# Reshaping a minibinder against a Neisseria periplasmic protein

The target was a periplasmic protein from Neisseria, possibly a single domain of it.

Target sequence: MKKHLFAAAISLAVSTAGAATYTINSKHTHARLSVDHFATGEQSAGFYHLSGNMQFNPQSKTGFADIVIPVDTVRSGSEEVNDYLKSAELFHAARYPQIRFRSTRFHFEGSRLDVVSGSLTMRGKTAPVTLKATQFKCYQHVALKKEVCKGDFKTEIDRTRWGIDSLATTGMSKKVKVDIRIEAAKQ

Starting minibinder, 66 residues: MFMEYKKMLENMSDEEFKKLAKEFVKEHPQLKEVRDKLFASGDMEKARKDTINTLRFYLNPKKEKQ

A model of the two together, with the target as the first chain:
Amino acid sequence: MKKHLFAAAISLAVSTAGAATYTINSKHTHARLSVDHFATGEQSAGFYHLSGNMQFNPQSKTGFADIVIPVDTVRSGSEEVNDYLKSAELFHAARYPQIRFRSTRFHFEGSRLDVVSGSLTMRGKTAPVTLKATQFKCYQHVALKKEVCKGDFKTEIDRTRWGIDSLATTGMSKKVKVDIRIEAAKQ
Amino acid sequence: MFMEYKKMLENMSDEEFKKLAKEFVKEHPQLKEVRDKLFASGDMEKARKDTINTLRFYLNPKKEKQ
Repeated sequence: MKKHLFAAAISLAVSTAGAATYTINSKHTHARLSVDHFATGEQSAGFYHLSGNMQFNPQSKTGFADIVIPVDTVRSGSEEVNDYLKSAELFHAARYPQIRFRSTRFHFEGSRLDVVSGSLTMRGKTAPVTLKATQFKCYQHVALKKEVCKGDFKTEIDRTRWGIDSLATTGMSKKVKVDIRIEAAKQ
Repeated sequence: MFMEYKKMLENMSDEEFKKLAKEFVKEHPQLKEVRDKLFASGDMEKARKDTINTLRFYLNPKKEKQ
């Protein structure tokens, strides 16, 4: 008489925490780009107002990220360079005002987030990218009284895959190093 | 300063441009390979545009590391 109750209790007791949703803190989330130029040295720029959402489930080792970057927030330290970056020769902000990353898979090594694969849409073209996690941890933030996750990621892209080939034959590398800091708070 | 060079480069003839690029490399020898690449195609409109855009980086040093 008790065997069905025991089986039902076991089934109901296996409740996994669902994926938690985190909101990107745009004030503490940025992407920095650097590219080598043969004659002028390393050139760099940053996007300092990233937005979006992230889901993360450490028990099932799954996650999702959808990040939006307004191109007009680009900063290089020079207004002449900012204008060039936004021009039709590079990001073409007038026609393609947003860069978007959507993850396809979070890859774990043991319990540690190792790599995030996804798609980058930039200048109207979408291509796969892989982000190497160099740090990713979550903790209880005392002041916010919420769980906060912080992550550092690196990748290298070929900008010509997105049609960004200005100066590619005249001294500016096609390879762009990307350093990303993400901070997100649990909803 | 950059805007003055840009206006000058946009308005000069192709022959004046080639001559200026030759003289500029004498004072900035690290740019010789860039100049050679600029003129390799024979497309003078592209060469002039790429020169202007290279000077954006060369003449406008960054205020912050990026």

The site on the target comprised a strand-and-loop stretch from H37 to Q43, a helix bearing E80, V81 and Y84 with S76 to S78 and E89 in nearby loops, and a loop from S166 to M172. The binder met it mainly through helices 3 and 4.

Each step made substitutions in the parent, the best design so far. All structures and changes in binding came from prediction, not measurement.

## 1. K37->R/K49->W

With K37->R/K49->W, the binder likely ranked below the parent in predicted binding. In the parent, K37 on helix 3 lay against target T170, and K49 on helix 4 formed a salt bridge with target E89. Tryptophan cannot supply that charge, which may have mattered, but the variant could not be placed reliably. The parent stayed.

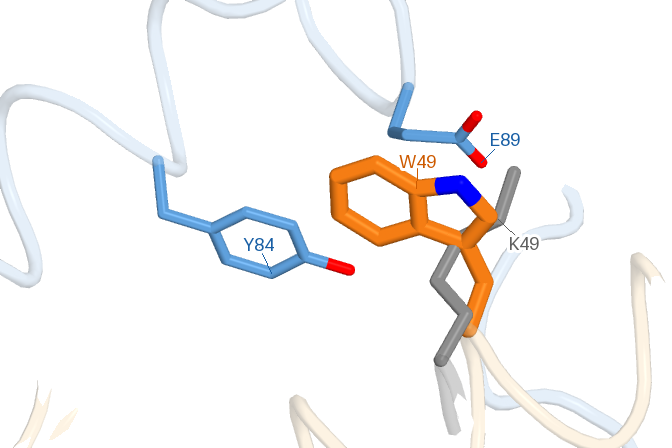
K49->W near target Y84 and E89, with the old side chain gray, the new one orange and target residues blue. Here and below, any dashes link polar atoms that lie close in one sampled model; the text counts only contacts that most of the models share.

## 2. K46->R/Y58->F/E64->D/Q66->A

Predicted binding with K46->R/Y58->F/E64->D/Q66->A roughly held. Beforehand, binder K46 hydrogen-bonded to target T169, while binder Y58 and Q66 rested on target T40 and A45, respectively. Binder E64 grazed target S76 and G77. Three substitutions were conservative, perhaps explaining the tolerance, although the new contacts were uncertain. None was carried forward.

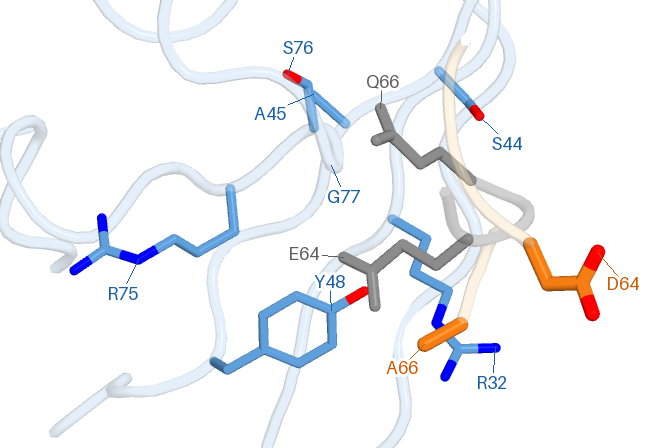
Q66->A/E64->D, overlaid on the parent's pose, near target residues including S44, A45, S76 and G77.

## 3. Q30->L/K62->M

Introduced into this binder, Q30->L/K62->M was a predicted setback for binding. Binder Q30 had only brushed target F38 and A39, as had binder K62 at target S44 and S76. Both became nonpolar, but without a dependable pose the decline went unexplained. The variant was dropped.

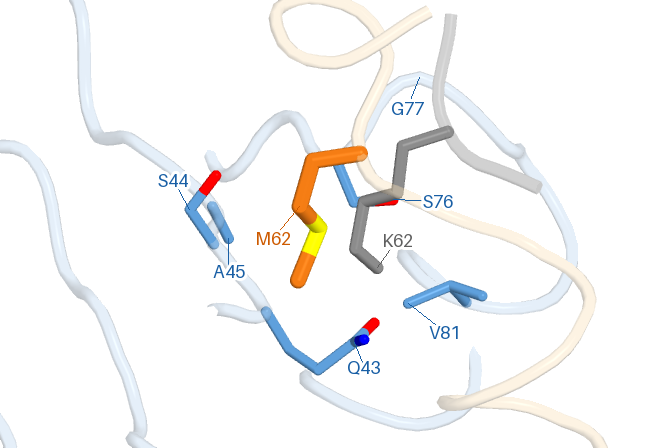
K62->M near target Q43, S44, A45, S76, G77 and V81.

## 4. M3->K/R56->L/F57->L

Judged against the parent, the M3->K/R56->L/F57->L variant's modelled hold on the target was firmer. On helix 4, binder R56 had formed a salt bridge with target E80 and leaned on Y84; leucine instead sat against target E80, V81 and Y84. Binder F57 had spanned target T40, Q43, V81, Y84, L167 and M172, whereas leucine kept only Q43. Binder position 3 lost its faint contact with target E80.

The pose also shifted. Compact nonpolar side chains may have seated helix 4 better, though no substitution could be credited alone. This became the parent.

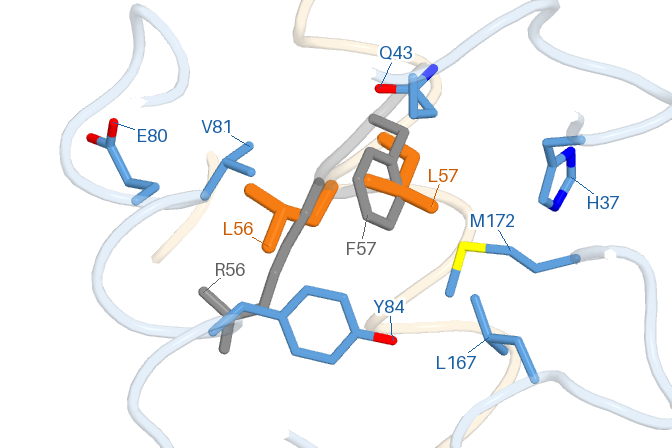
F57->L/R56->L among target residues including Q43, E80, V81 and Y84.

## 5. V34->L/K37->M

With V34->L/K37->M, the binder was predicted to rank above the parent. Binder M37 kept lysine's contact with target T170 and added F38, plausibly because a flexible, uncharged chain suits an aromatic surface. Binder V34 had rested on target F38, while leucine only skimmed F38, A39 and T170. Both substitutions were carried forward.

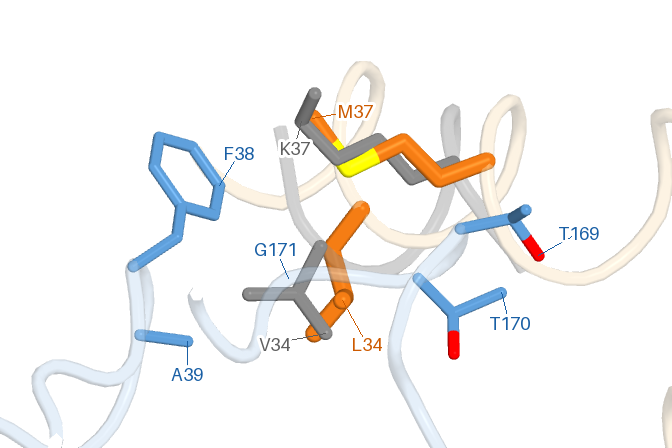
K37->M/V34->L near target F38, A39 and T169 to G171.

## 6. E33->D/L56->I

Computed binding with E33->D/L56->I worsened. Binder E33 had lain against target F38, which the shorter aspartate scarcely reached. Binder I56 retained target E80, V81 and Y84. Elsewhere, binder K49 gained a salt bridge with target E89, binder D50 no longer sat near that like charge, and binder L57 reached target V81. Reduced reach at position 33 may have outweighed these apparent gains, but it was not tested alone. The parent stayed.

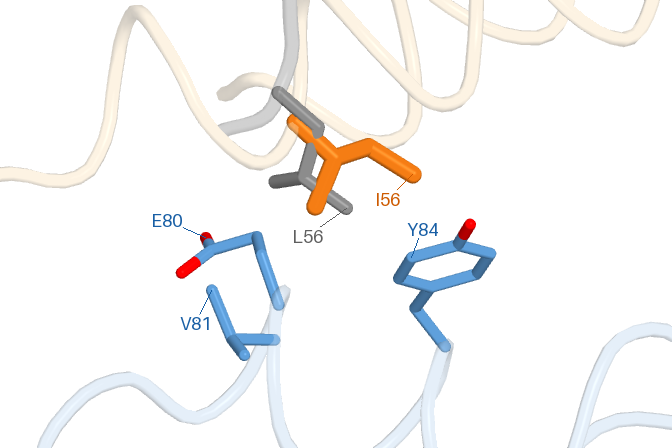
L56->I beside target E80, V81 and Y84.

## 7. F2->W/N60->H

The pair F2->W/N60->H was a predicted improvement for binding. On helix 1, binder W2 covered target E80 as phenylalanine had, with a larger ring system. Binder N60 had pressed on target V81, whereas histidine lightly touched S78, E80 and V81.

The benefit may have been partly indirect: binder L34 gained target A39, binder L57 gained target V81, and binder D50 was no longer close to the like charge of target E89. This variant became the parent.

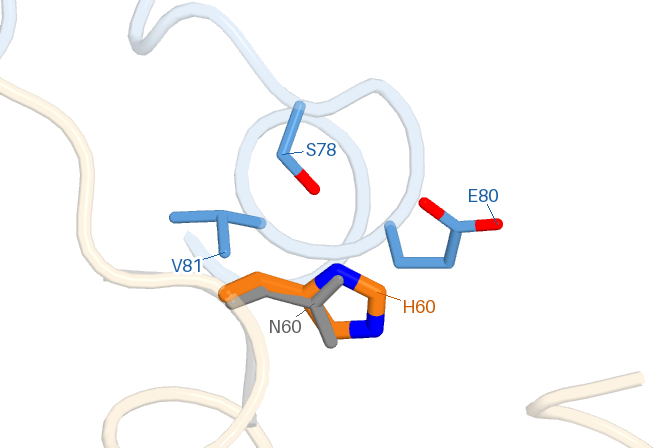
N60->H near target S78, E80 and V81.

## 8. L56->I/E64->N

Against the parent, the L56->I/E64->N variant's predicted hold was neither firmer nor looser. Isoleucine again preserved contact with target E80, V81 and Y84. Binder position 64 lost a glancing contact with target R32, and binder N53 gained a hydrogen bond to target S166. This suggested that isoleucine was tolerable, pointing toward E33->D in step 6. The parent was kept.

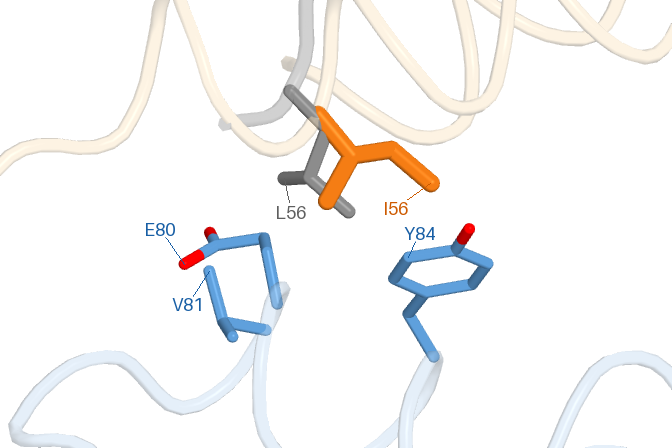
L56->I with target E80, V81 and Y84.

## 9. K49->E/N53->E/E64->Y

With K49->E/N53->E/E64->Y, the binder ranked far below the parent in predicted binding. Binder K49 had contacted target E89, and binder N53 had hydrogen-bonded to it while resting on target Y84 and L167. Binder E64 had merely grazed target R32. Two new carboxylates near E89 could have repelled it, though no trustworthy pose confirmed this. The variant was discarded.

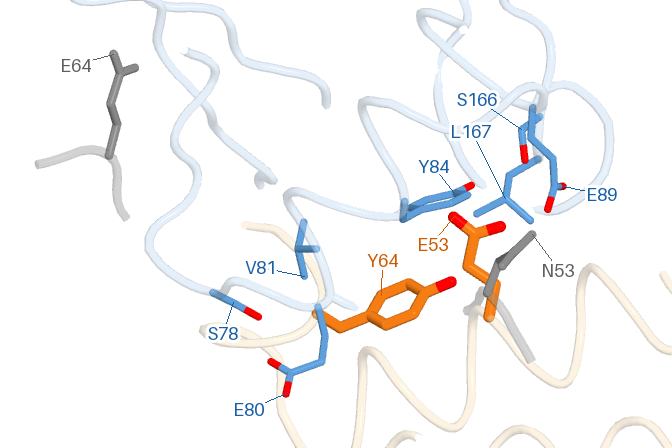
N53->E/E64->Y, overlaid on the parent's pose, with target residues including Y84, E89 and L167.

## 10. W2->F/F24->Y/D50->E/K65->Q

Modelled binding with W2->F/F24->Y/D50->E/K65->Q worsened sharply. Binder D50 had fitted against target L167 and T170, hydrogen-bonding to the latter, and an extra methylene may have spoiled that geometry. The binder also gave up its tryptophan at target E80. Binder F24 had made no lasting contact, and K65 only a marginal one with target R32. The variant's pose was uncertain and the causes inseparable. The parent stayed.

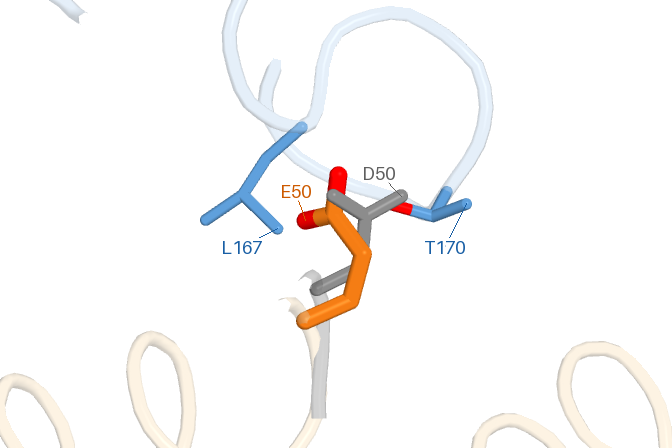
D50->E beside target L167 and T170.

## 11. L56->I/H60->Y/K63->E/E64->R

Introduced together, L56->I/H60->Y/K63->E/E64->R was a large setback for predicted binding. Binder I56 kept leucine's partners, while Y60 settled on target E80 alone. Binder position 63 traded a light touch on target S44 for one on G77, and position 64 lost target R32.

On helix 3, binder L34 left target F38 and A39 for T170, which binder L38 lost. This distant rearrangement may have been costly, despite a new hydrogen bond from binder K46 to the backbone of target D165. Nothing was carried forward.

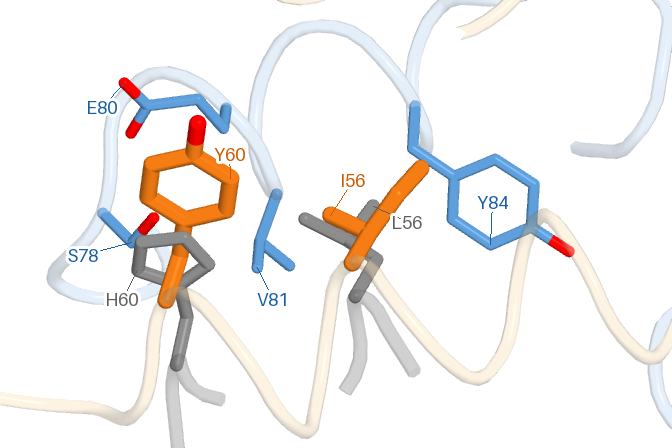
L56->I/H60->Y near target S78, E80, V81 and Y84.

## 12. L57->V/K62->R/E64->S

Compared with the parent's, the L57->V/K62->R/E64->S variant's computed hold was looser. Binder L57 had contacted target Q43, V81 and Y84; the shorter valine met Q43 and M172. Binder position 62, previously unengaged, now reached target V81 and hydrogen-bonded to Q43, while position 64 lost its slight contact with target R32. Arginine's gains perhaps failed to replace leucine's fit against the target helix. The parent remained.

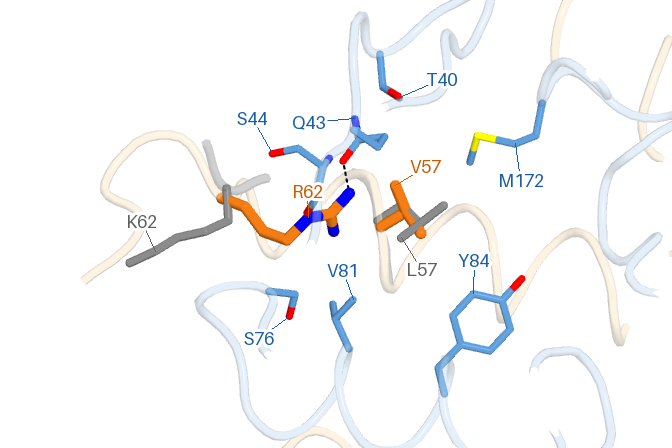
L57->V/K62->R among target residues including Q43, V81, Y84 and M172.

## 13. L34->V/L38->V/T54->V/P61->Q

With L34->V/L38->V/T54->V/P61->Q, the binder was predicted to outrank the parent. Binder position 34 moved from target F38 and A39 to H37 and F38, while binder V38 kept target T170. Binder T54 had scarcely met target H37 and L167; valine, similar in shape but nonpolar, nestled against both.

Unlike the unengaged proline, binder Q61 hydrogen-bonded to the backbone of target E42 and lay against Q43. Binder H60 also closed onto target S78 and V81. Removing proline may have steadied helix 4, but individual contributions were unresolved. All four were carried forward.

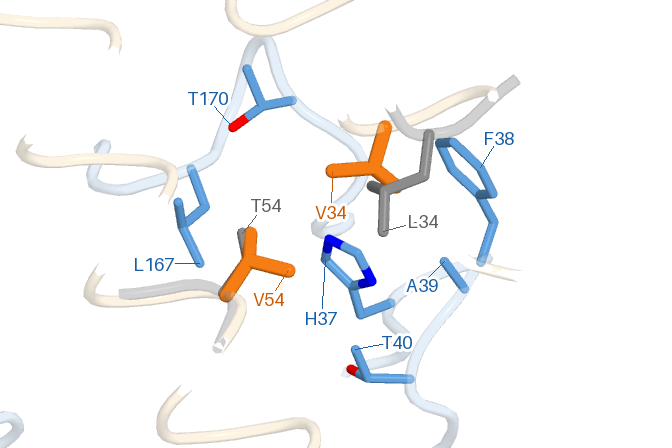
L34->V/T54->V near target H37 to T40, L167 and T170.

## 14. K46->M/L56->F

Predicted binding with K46->M/L56->F worsened greatly. Methionine abolished binder K46's hydrogen bond to target T169. Binder F56 still met target E80, V81 and Y84, but its bulk may have displaced neighbours: binder W2 lost target E80, and binder H60 exchanged target S78 for E80. Binder D50 also lost its hydrogen bond to target T170. Either substitution could have been responsible, and neither was kept.

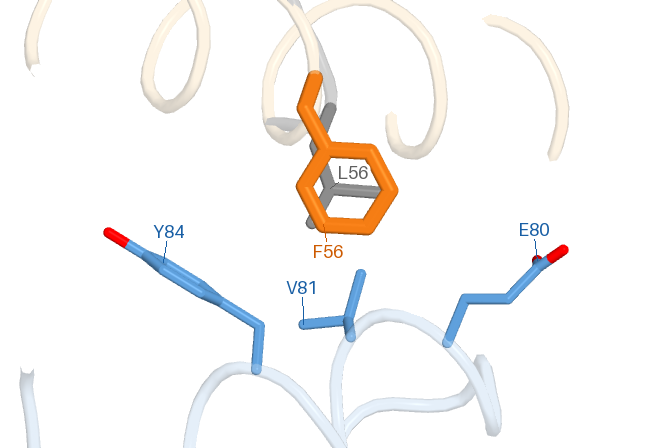
L56->F beside target E80, V81 and Y84.

## 15. E33->S/N53->K/Q61->E

In this binder, E33->S/N53->K/Q61->E was a major predicted setback for binding. Binder S33 still touched target F38. Binder K53 retained target Y84 and L167 and replaced asparagine's hydrogen bond to E89 with a salt bridge. However, binder K49 lost target E89, and binder D50 lost target T170 entirely. Binder E61 lacked glutamine's backbone hydrogen bond and only brushed target T40, E42 and Q43. The new charge pair apparently could not offset these losses, and the parent stayed.

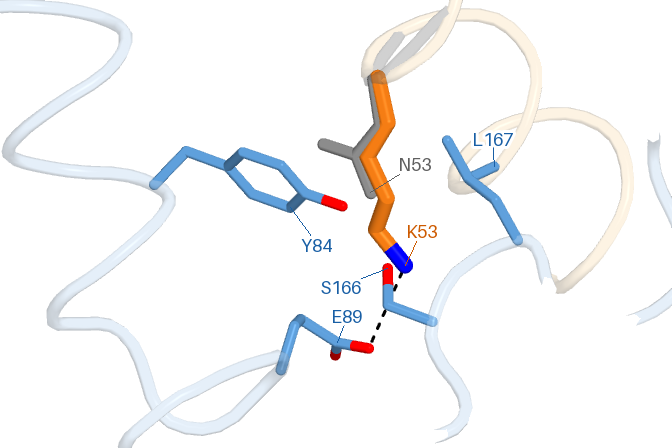
N53->K near target Y84, E89, S166 and L167.

## The best design and what the target wants

The best design came from step 13 and built on steps 4, 5 and 7. Its predicted binding was far better than the start's, and its interface was confidently modelled.

Final sequence: MWKEYKKMLENMSDEEFKKLAKEFVKEHPQLKEVRDMVFASGDMEKARKDTINVLLLYLHQKKEKQ

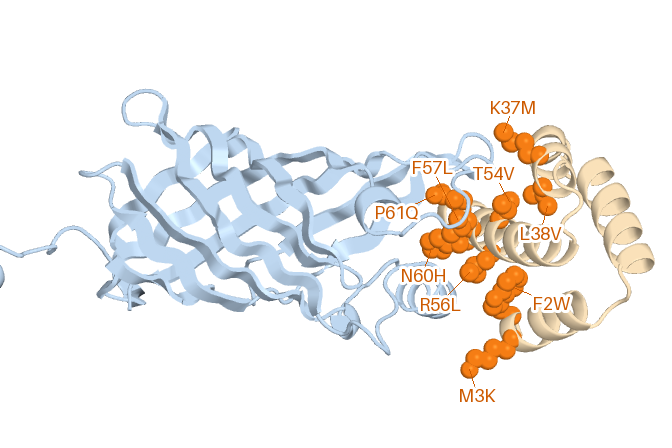
The final complex, with the target pale blue, the binder pale orange and side chains differing from the start as orange spheres.

Because substitutions came in groups, preferences at single positions remained inferences. The predictions favored modestly sized nonpolar side chains on helix 4: binder V54 against target H37 and L167, and binder L56 and L57 against target V81 and Y84. On helix 3, they favored binder V34, M37 and V38 across target H37, F38 and T170, with binder E33 reaching target F38. On helix 1, binder W2 covered target E80.

Around this core, the predictions favored well-placed hydrogen bonds: binder K46 to target T169, D50 to target T170, N53 to target E89, and H60 and Q61 to the backbones of target S76 and E42, respectively. They disfavored variants that put acids at binder positions 49 and 53, placed an aromatic ring at 56, shortened 33 or 57, or broke the hydrogen bonds to target T169 and T170, even when new contacts appeared elsewhere.